# Fitting a nanobody to a helical face of a DUF982 protein

A surface that mixes leucines and alanines with charged side chains poses a chemical problem: a binder must cover the nonpolar patches without burying charges that have no partner. Here a nanobody (VHH) meets such a site, mostly helical, on a DUF982 domain-containing protein. All structures and outcomes are computed, so experiments might show something different.

Target sequence: MMKRDPFDPKDLILESYRIEGITEGECRSIFLDWALSLPDSEDTQGAVAKLLGLYAAENPDHPMTKVLSEAQQAAARPKRRGGWRSRPRDLQ

Starting nanobody: QLQLVESGGGLVQAGGSLRLSCTASGSVYYMGWFRQGPGKEREFVAVIDVSDDGKYYVDSVKGRFTISRDNAKNTLYLQMNSLKSEDTAVYYCAAVSSGDGFKGYWGKGTRVTVSS

Predicted starting complex, target first:
Amino acid sequence: MMKRDPFDPKDLILESYRIEGITEGECRSIFLDWALSLPDSEDTQGAVAKLLGLYAAENPDHPMTKVLSEAQQAAARPKRRGGWRSRPRDLQ
Amino acid sequence: QLQLVESGGGLVQAGGSLRLSCTASGSVYYMGWFRQGPGKEREFVAVIDVSDDGKYYVDSVKGRFTISRDNAKNTLYLQMNSLKSEDTAVYYCAAVSSGDGFKGYWGKGTRVTVSS
Repeated sequence: MMKRDPFDPKDLILESYRIEGITEGECRSIFLDWALSLPDSEDTQGAVAKLLGLYAAENPDHPMTKVLSEAQQAAARPKRRGGWRSRPRDLQ
Repeated sequence: QLQLVESGGGLVQAGGSLRLSCTASGSVYYMGWFRQGPGKEREFVAVIDVSDDGKYYVDSVKGRFTISRDNAKNTLYLQMNSLKSEDTAVYYCAAVSSGDGFKGYWGKGTRVTVSS
């Protein structure tokens, strides 16, 4: 008996790997839907790492693997805000 | 905690236009819109990737809806043109925070009613 993973409760990431010809844009929309589907008790950054562990080795060039990898990198570093704002205070 | 504040909903005649706004209180990675019509499940409408301004839409709104963002104001917009009765829904702003382990946040929603 197969059970759904608690870090992909609607199988959104799983299904993205099953859709032939899925585009990077479609994967980004699915990532947003997925992140919003996680309960507050789940660690979203940790869930990204688990999903990469499940899918990346068998799908190294898949657009969802790229989206997940980008999210993992971005979560590890603060993003610089656009516009007129100066650098974060801890850099000054 | 990321806060999302929506505005711009209302009653509009079919064929009309409406612009929704959503202001975020902190750093975001993705922002987008979802909607939930009466008796329906919530569905994706549009998303913008803040890093490259990439924009993606559900097929039913392509050519009618435009998502955009003012980075200086940290504000997301949804321009809705050529509105149809099936666009009637509560529209939710949604975001993935870049500074909080990519946690997802929902706005409270703003109601759009398209009368025939």

Numbering runs sequentially along each chain and follows no antibody scheme. Every mutation is in the nanobody, and each variant is built on and compared with the template, the best design so far.

## The CDR3 and CDR2 sides of the interface

Ser98, in the binder's CDR3 loop, has no lasting contact with the target. After Ser98Leu, how well does this binder bind?

About as well as before, by prediction, so the template stays. The leucine only grazes target Ala74, perhaps too lightly to matter. The pose shifts, and binder Lys103 gains a hydrogen bond to the backbone of target Asp40.

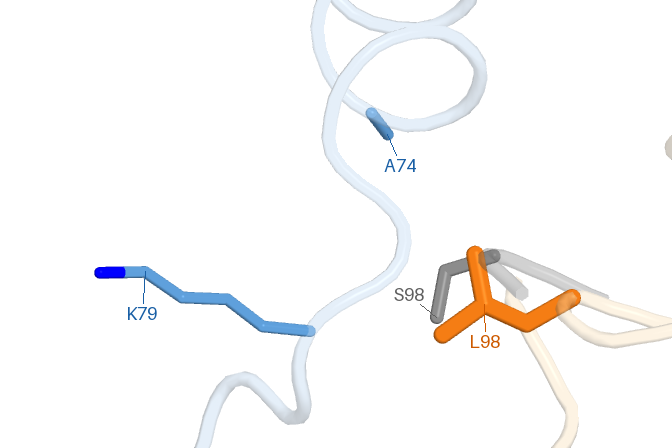
Ser98Leu, with the old side chain in gray, the new one in orange, and target Ala74 and Lys79 in blue. Each close-up shows one of several predicted models, with close polar atoms joined by dashes; the text follows the consensus of the predictions, so the two can differ.

Binder Tyr56, just past CDR2, rests against target Gly25 and Arg28. Would Tyr56Leu hurt the binder's grip?

Yes, it is predicted to weaken binding. No reliable pose emerges, so the leucine's contacts are unknown. A broad aromatic ring may cover this part of the helix better.

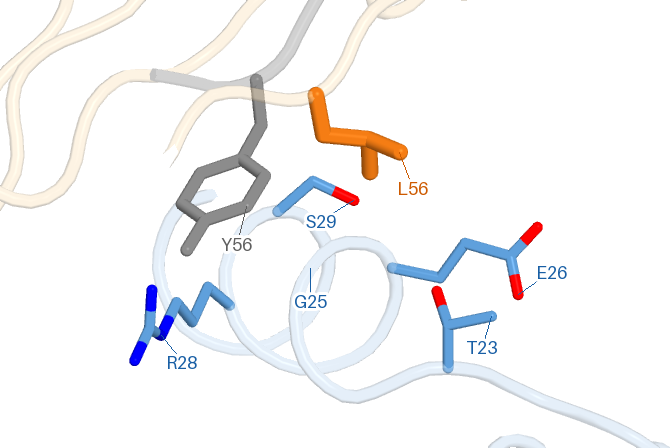
Tyr56Leu near target Gly25, Glu26, Arg28 and Ser29.

Binder Gly101 forms a backbone-to-backbone hydrogen bond with target Gln45. Will the target be bound less tightly after Gly101Gln?

No, equally tightly in the model. The glutamine brushes target Asp43, Thr44 and Gln45, and the backbone bond is lost as the pose shifts. A new hydrogen bond from binder Lys103 to the backbone of target Asp40 may compensate.

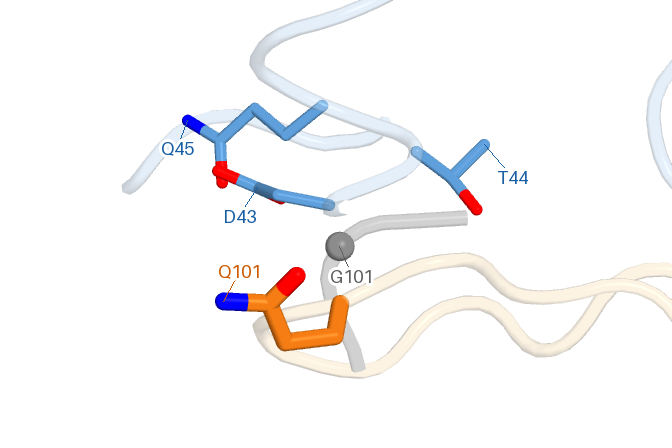
Gly101Gln beside target Asp43, Thr44 and Gln45.

Neither Gly54 nor Lys55 of CDR2 touches the target consistently. After Gly54Phe + Lys55Thr, how well does the nanobody bind?

Far better, the model predicts, and this variant becomes the template. Phe54 lies against target Gly25 and Arg28, while Thr55 makes no steady contact. Binder Tyr56 trades target Arg28 for Glu26, and binder Lys103 bonds to the backbone of target Asp40. A glycine leaves a helix's backbone exposed, so a ring covering it plausibly explains the gain, though neither mutation is tested alone.

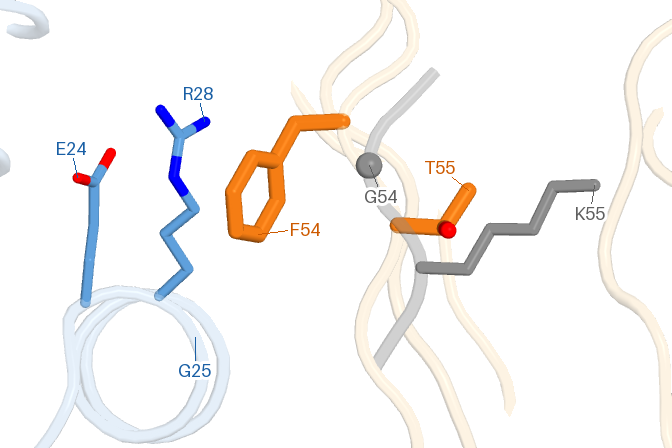
Gly54Phe + Lys55Thr with target Glu24, Gly25 and Arg28.

In CDR3, Phe102 sits against target Thr44, Ala71, Ala74 and Ala75. Would Phe102Leu loosen the binder's hold?

No, it is expected to improve it, and Leu102 joins the template. In a shifted pose, the leucine keeps all those partners but Ala74, and binder Tyr29 leaves target Phe31. A smaller, branched side chain may nest better among these short residues, although the contacts alone do not explain the gain.

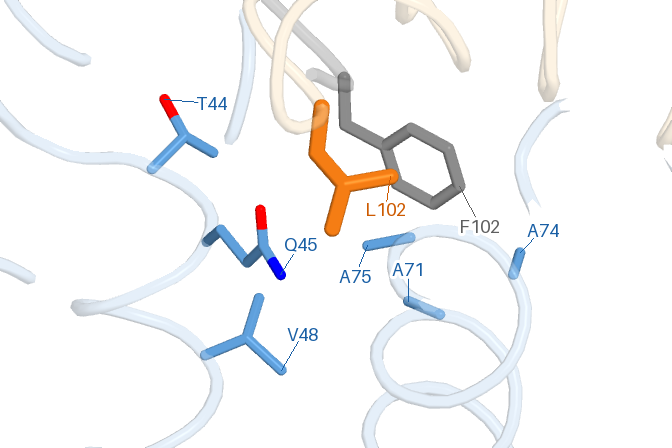
Phe102Leu among target Thr44, Val48, Ala71, Ala74 and Ala75.

## In and around CDR1 and CDR2

Binder Val28 has no steady target contact, and binder Ser51 just reaches target Arg81 and Gly82. Will the target be held less tightly after Val28Thr + Ser51Glu?

No, predicted binding is about equal, and the pair is not kept. The pose shifts and Glu51 forms a salt bridge with target Arg77. Such a pairing may only repay the cost of pulling water away from both charges.

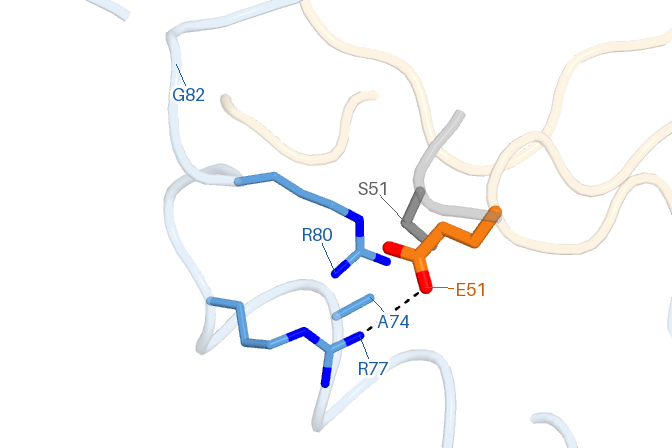
Ser51Glu with target Ala74, Arg77, Arg80 and Gly82.

Val28Thr alone adds a hydroxyl where the binder's valine had no target partner. How well does this variant bind?

About as well as the template, according to the model. The pose moves, but the threonine also finds no partner, which probably explains the indifference.

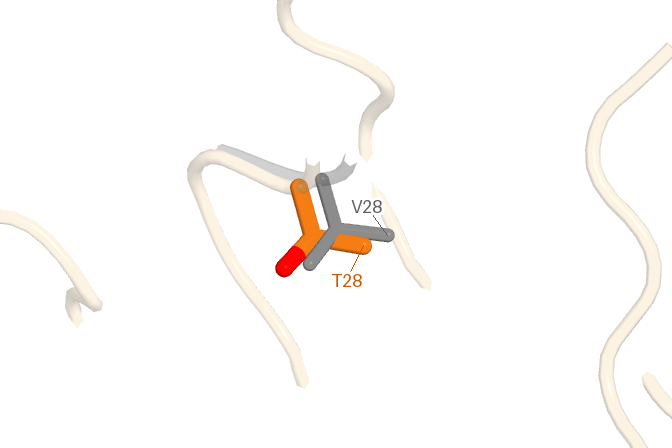
Val28Thr, with no target residue near enough to draw.

Binder Tyr56 now spans target Gly25, Glu26 and Ser29. Would Tyr56Gln hurt the grip?

Yes, modelled binding weakens. The pose shifts, and the glutamine retains only target Gly25. Since both nonpolar leucine and polar glutamine fall short here, the breadth of the tyrosine ring seems to be what counts.

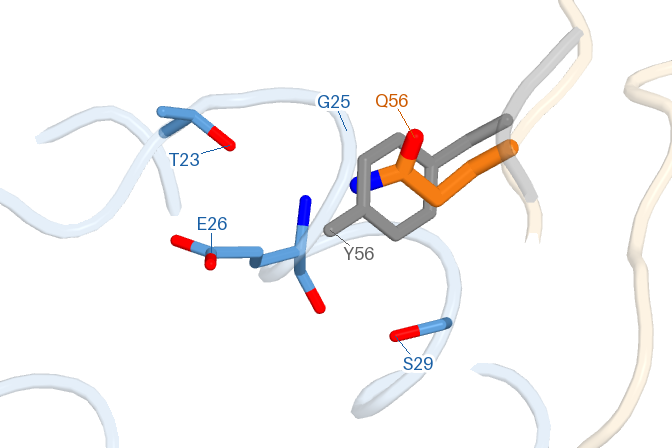
Tyr56Gln beside target Thr23, Gly25, Glu26 and Ser29.

Binder Phe54 covers target Gly25 and Arg28. Will the target be bound less tightly after Phe54Ile?

No, about as tightly by prediction, and Phe54 stays. The isoleucine keeps only Arg28, but in the shifted pose binder Val96 meets target Phe31. Nonpolar bulk may be enough at this position, even without a ring.

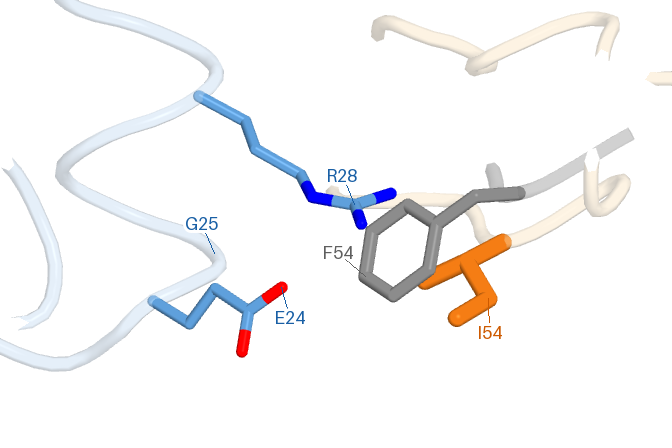
Phe54Ile near target Glu24, Gly25 and Arg28.

## Around target Ala74 and Arg28

Binder Ser98 still lacks a steady partner. After Ser98Leu on the present template, how well does the nanobody bind?

Better than before, the model predicts, and Leu98 is carried forward. The leucine now settles against target Ala74, while binder Val96 gains target Phe31 and binder Tyr30 loses target Leu32. The same mutation was neutral earlier, so the intervening changes may have brought the loop within reach of the alanine's methyl group.

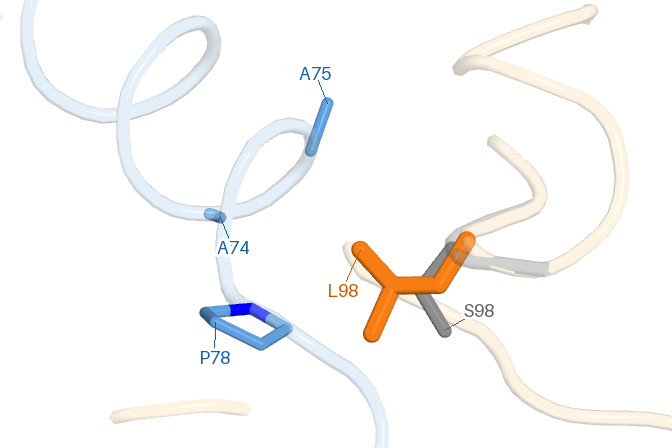
Ser98Leu with target Ala74, Ala75 and Pro78.

Binder Asp49 forms a salt bridge with target Arg28 but also lies near the negative charge of target Glu70. Would Asp49Leu weaken the hold?

No, binding is expected to stay level. The leucine hardly reaches Arg28, and binder Asp52 loses its own bridge to that arginine. Relief from the repulsion with Glu70 may offset these losses.

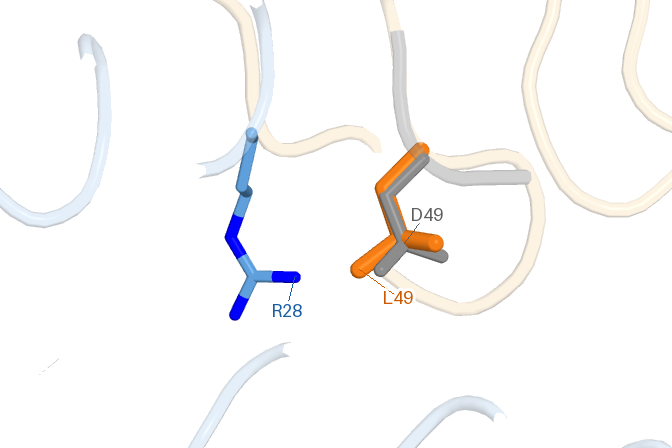
Asp49Leu beside target Arg28.

Binder Phe54 rests on target Gly25 and Arg28, and binder Gly101 bonds to the backbone of target Gln45. Will binding be looser after Phe54Tyr + Gly101Asn?

No, it is computed to be about as tight, and neither mutation is kept. Tyr54 adds contact with target Glu24 and a hydrogen bond to the Gly25 backbone, while Asn101 keeps the backbone bond and leans on Gln45. Binder Tyr30 regains target Leu32 as binder Val96 loses target Phe31. The new polar contacts may simply replace bonds to water.

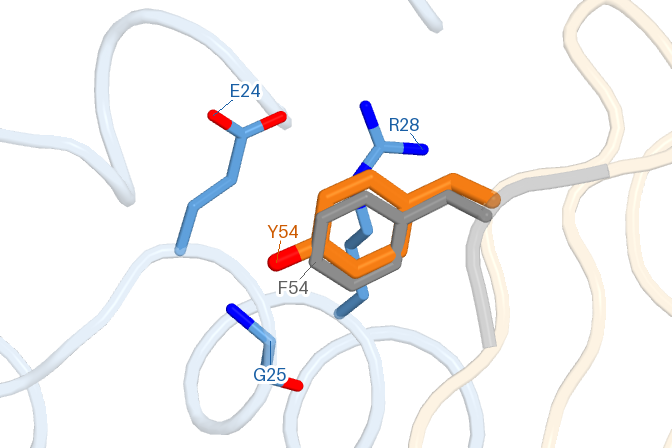
Phe54Tyr with target Glu24, Gly25 and Arg28.

## Around target Ala35 and Leu36

Gly104, late in CDR3, lightly touches target Ala35 and Leu36. After Gly104Phe, how well does this binder bind?

Far less well, by prediction. The ring presses on both residues, but binder Ala94 loses contact with target Leu36. The added bulk probably disrupts a close fit.

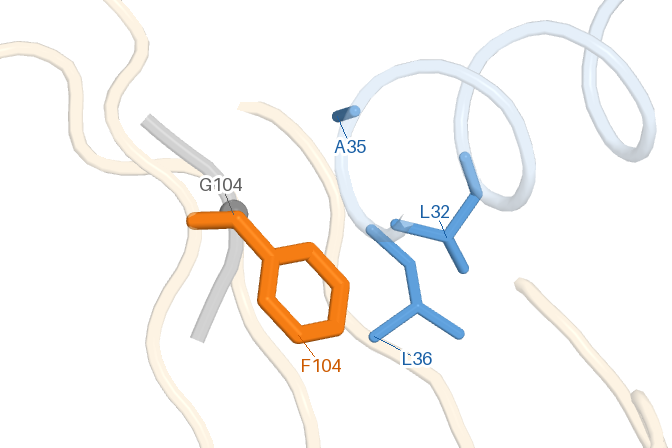
Gly104Phe near target Leu32, Ala35 and Leu36.

Gly104Asp puts a shorter, charged side chain where the glycine skims target Ala35 and Leu36. Would it hurt the grip?

Yes, predicted binding falls sharply. The aspartate lies against Leu36, the pose shifts, and binder Gly101 loses its bond to target Gln45 amid other rearrangements. Charge against a leucine is likely costly, but the phenylalanine result suggests the deeper problem is space, or a backbone shape that glycine adopts most easily.

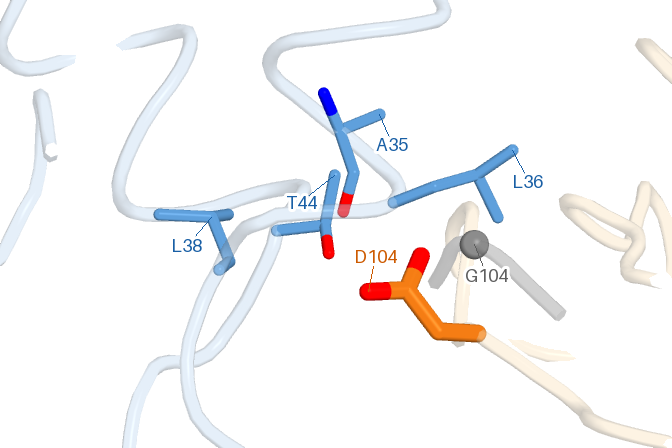
Gly104Asp with target Ala35, Leu36, Leu38 and Thr44.

## Polar contacts across the loops

Binder Asp49 pairs with target Arg28, close to target Glu70. Will the target be bound less tightly after Asp49Ala?

No, about equally in the model. The alanine scarcely meets Arg28, and binder Tyr29 picks up target Phe31. As with leucine, giving up an attraction and a repulsion together appears to balance out.

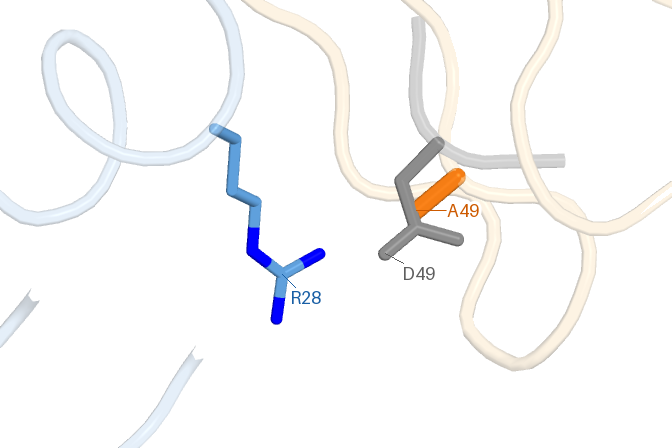
Asp49Ala next to target Arg28.

Binder Gly101 holds target Gln45 through their backbones. After Gly101Asn alone, how well does the nanobody bind?

Much as before, the model predicts. The bond survives and the asparagine rests on Gln45, while binder Val96 loses target Phe31. This glycine apparently has room for a side chain but gains little from one.

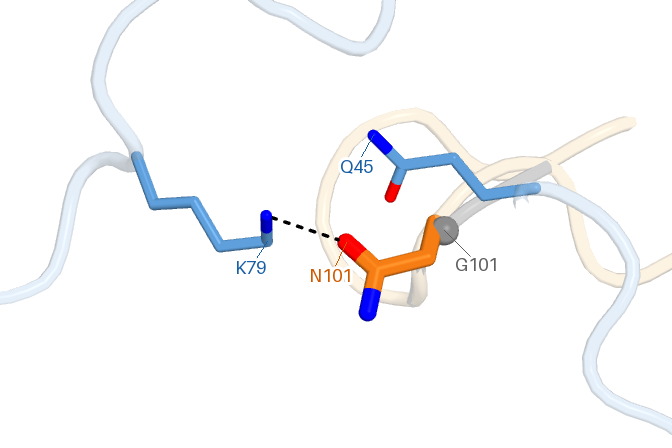
Gly101Asn with target Gln45 and Lys79.

Tyr29 of CDR1 hydrogen-bonds to the backbone of target Glu70 and Ala71 and lies against Ala71 and Ala74. Would Tyr29Lys loosen the hold?

No, predicted binding holds steady, and Tyr29 stays. The lysine keeps only Ala74. Binder Val96 reaches target Leu32, however, and binder Lys103 bonds to the backbone of target Glu42, which may make up the difference.

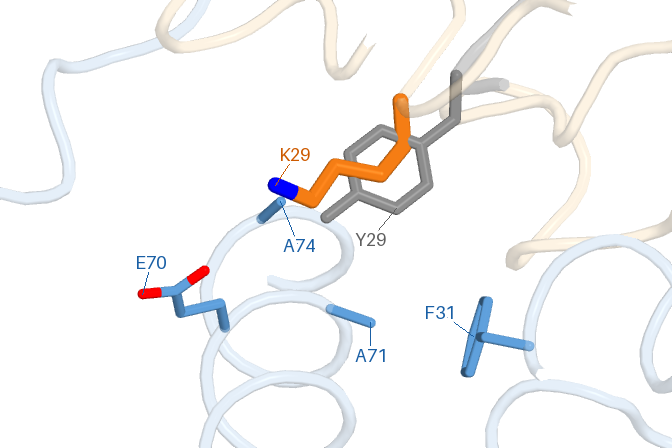
Tyr29Lys among target Phe31, Glu70, Ala71 and Ala74.

## Along the target helix from Arg28 to Leu36

Gly104Glu places a long acidic side chain where the glycine grazes target Ala35 and Leu36. Will the target be bound less tightly?

Yes, far less tightly in the model. The glutamate contacts both residues and hydrogen-bonds to target Thr44, but approaches the like charge of target Asp40. Repulsion may contribute, yet the loss of glycine is what all three replacements share.

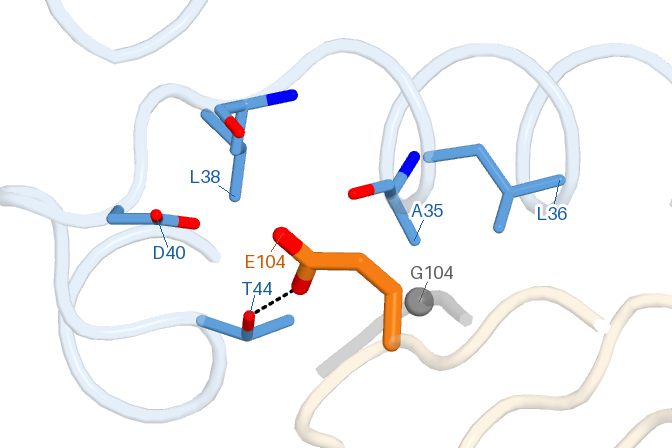
Gly104Glu near target Ala35, Leu36, Asp40 and Thr44.

Binder Tyr30 sits against target Arg28 and Phe31, while binder Tyr105 only brushes target Leu36. After Tyr30Trp + Tyr105Met, how well does this binder bind?

Much less well, by prediction. Trp30 keeps Arg28 but loses Phe31, and binder Asp52 loses its salt bridge to target Arg28. Met105 touches Leu36 as lightly as the tyrosine did. The larger ring at position 30 is the likelier cause, though the mutations are not separated.

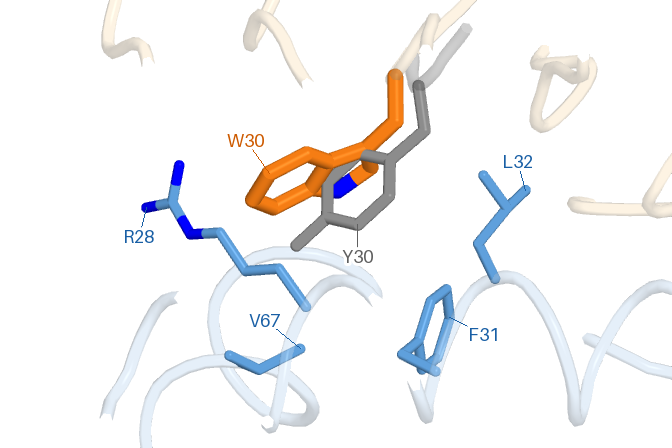
Tyr30Trp with target Arg28, Phe31, Leu32 and Val67.

## The interface as a whole

The best design carries Gly54Phe + Lys55Thr + Ser98Leu + Phe102Leu and is predicted to bind far better than the start, with a confidently modelled interface.

Final sequence: QLQLVESGGGLVQAGGSLRLSCTASGSVYYMGWFRQGPGKEREFVAVIDVSDDFTYYVDSVKGRFTISRDNAKNTLYLQMNSLKSEDTAVYYCAAVSLGDGLKGYWGKGTRVTVSS

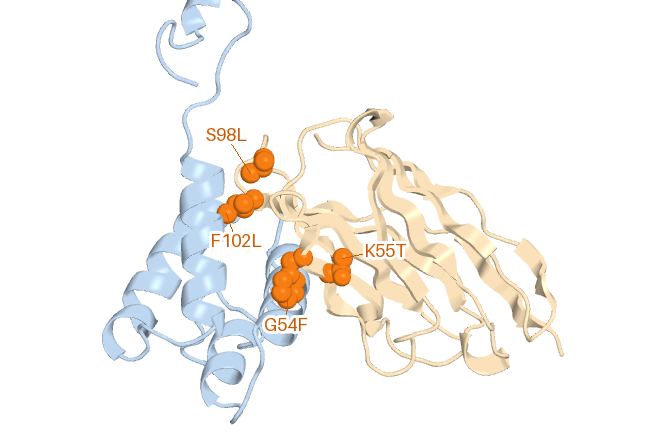
The final complex, with the target in pale blue, the binder in pale orange and the side chains that differ from the start as orange spheres.

The predictions favor well-fitted nonpolar cover on two target helices. Over target Gly25 to Ser29, they favor tyrosine at binder position 56 and a bulky residue at 54, where phenylalanine, isoleucine and apparently tyrosine all serve. Against target Ala71, Ala74 and Ala75, they favor leucine at binder position 102, and at 98 once the loop can reach. In between, binder Phe34, Val47, Ala94 and Trp106 cover target Leu32 and Leu36, though no variant tests them.

Extra salt bridges and hydrogen bonds bring little predicted benefit, and binder positions 28, 29, 49, 51 and 101 tolerate the mutations tried. What the predictions disfavor is removing the ring of binder Tyr56, combining Tyr30Trp with Tyr105Met, or replacing binder Gly104 with an aromatic or acidic residue. Beside target Ala35 and Leu36, they favor having no side chain at all.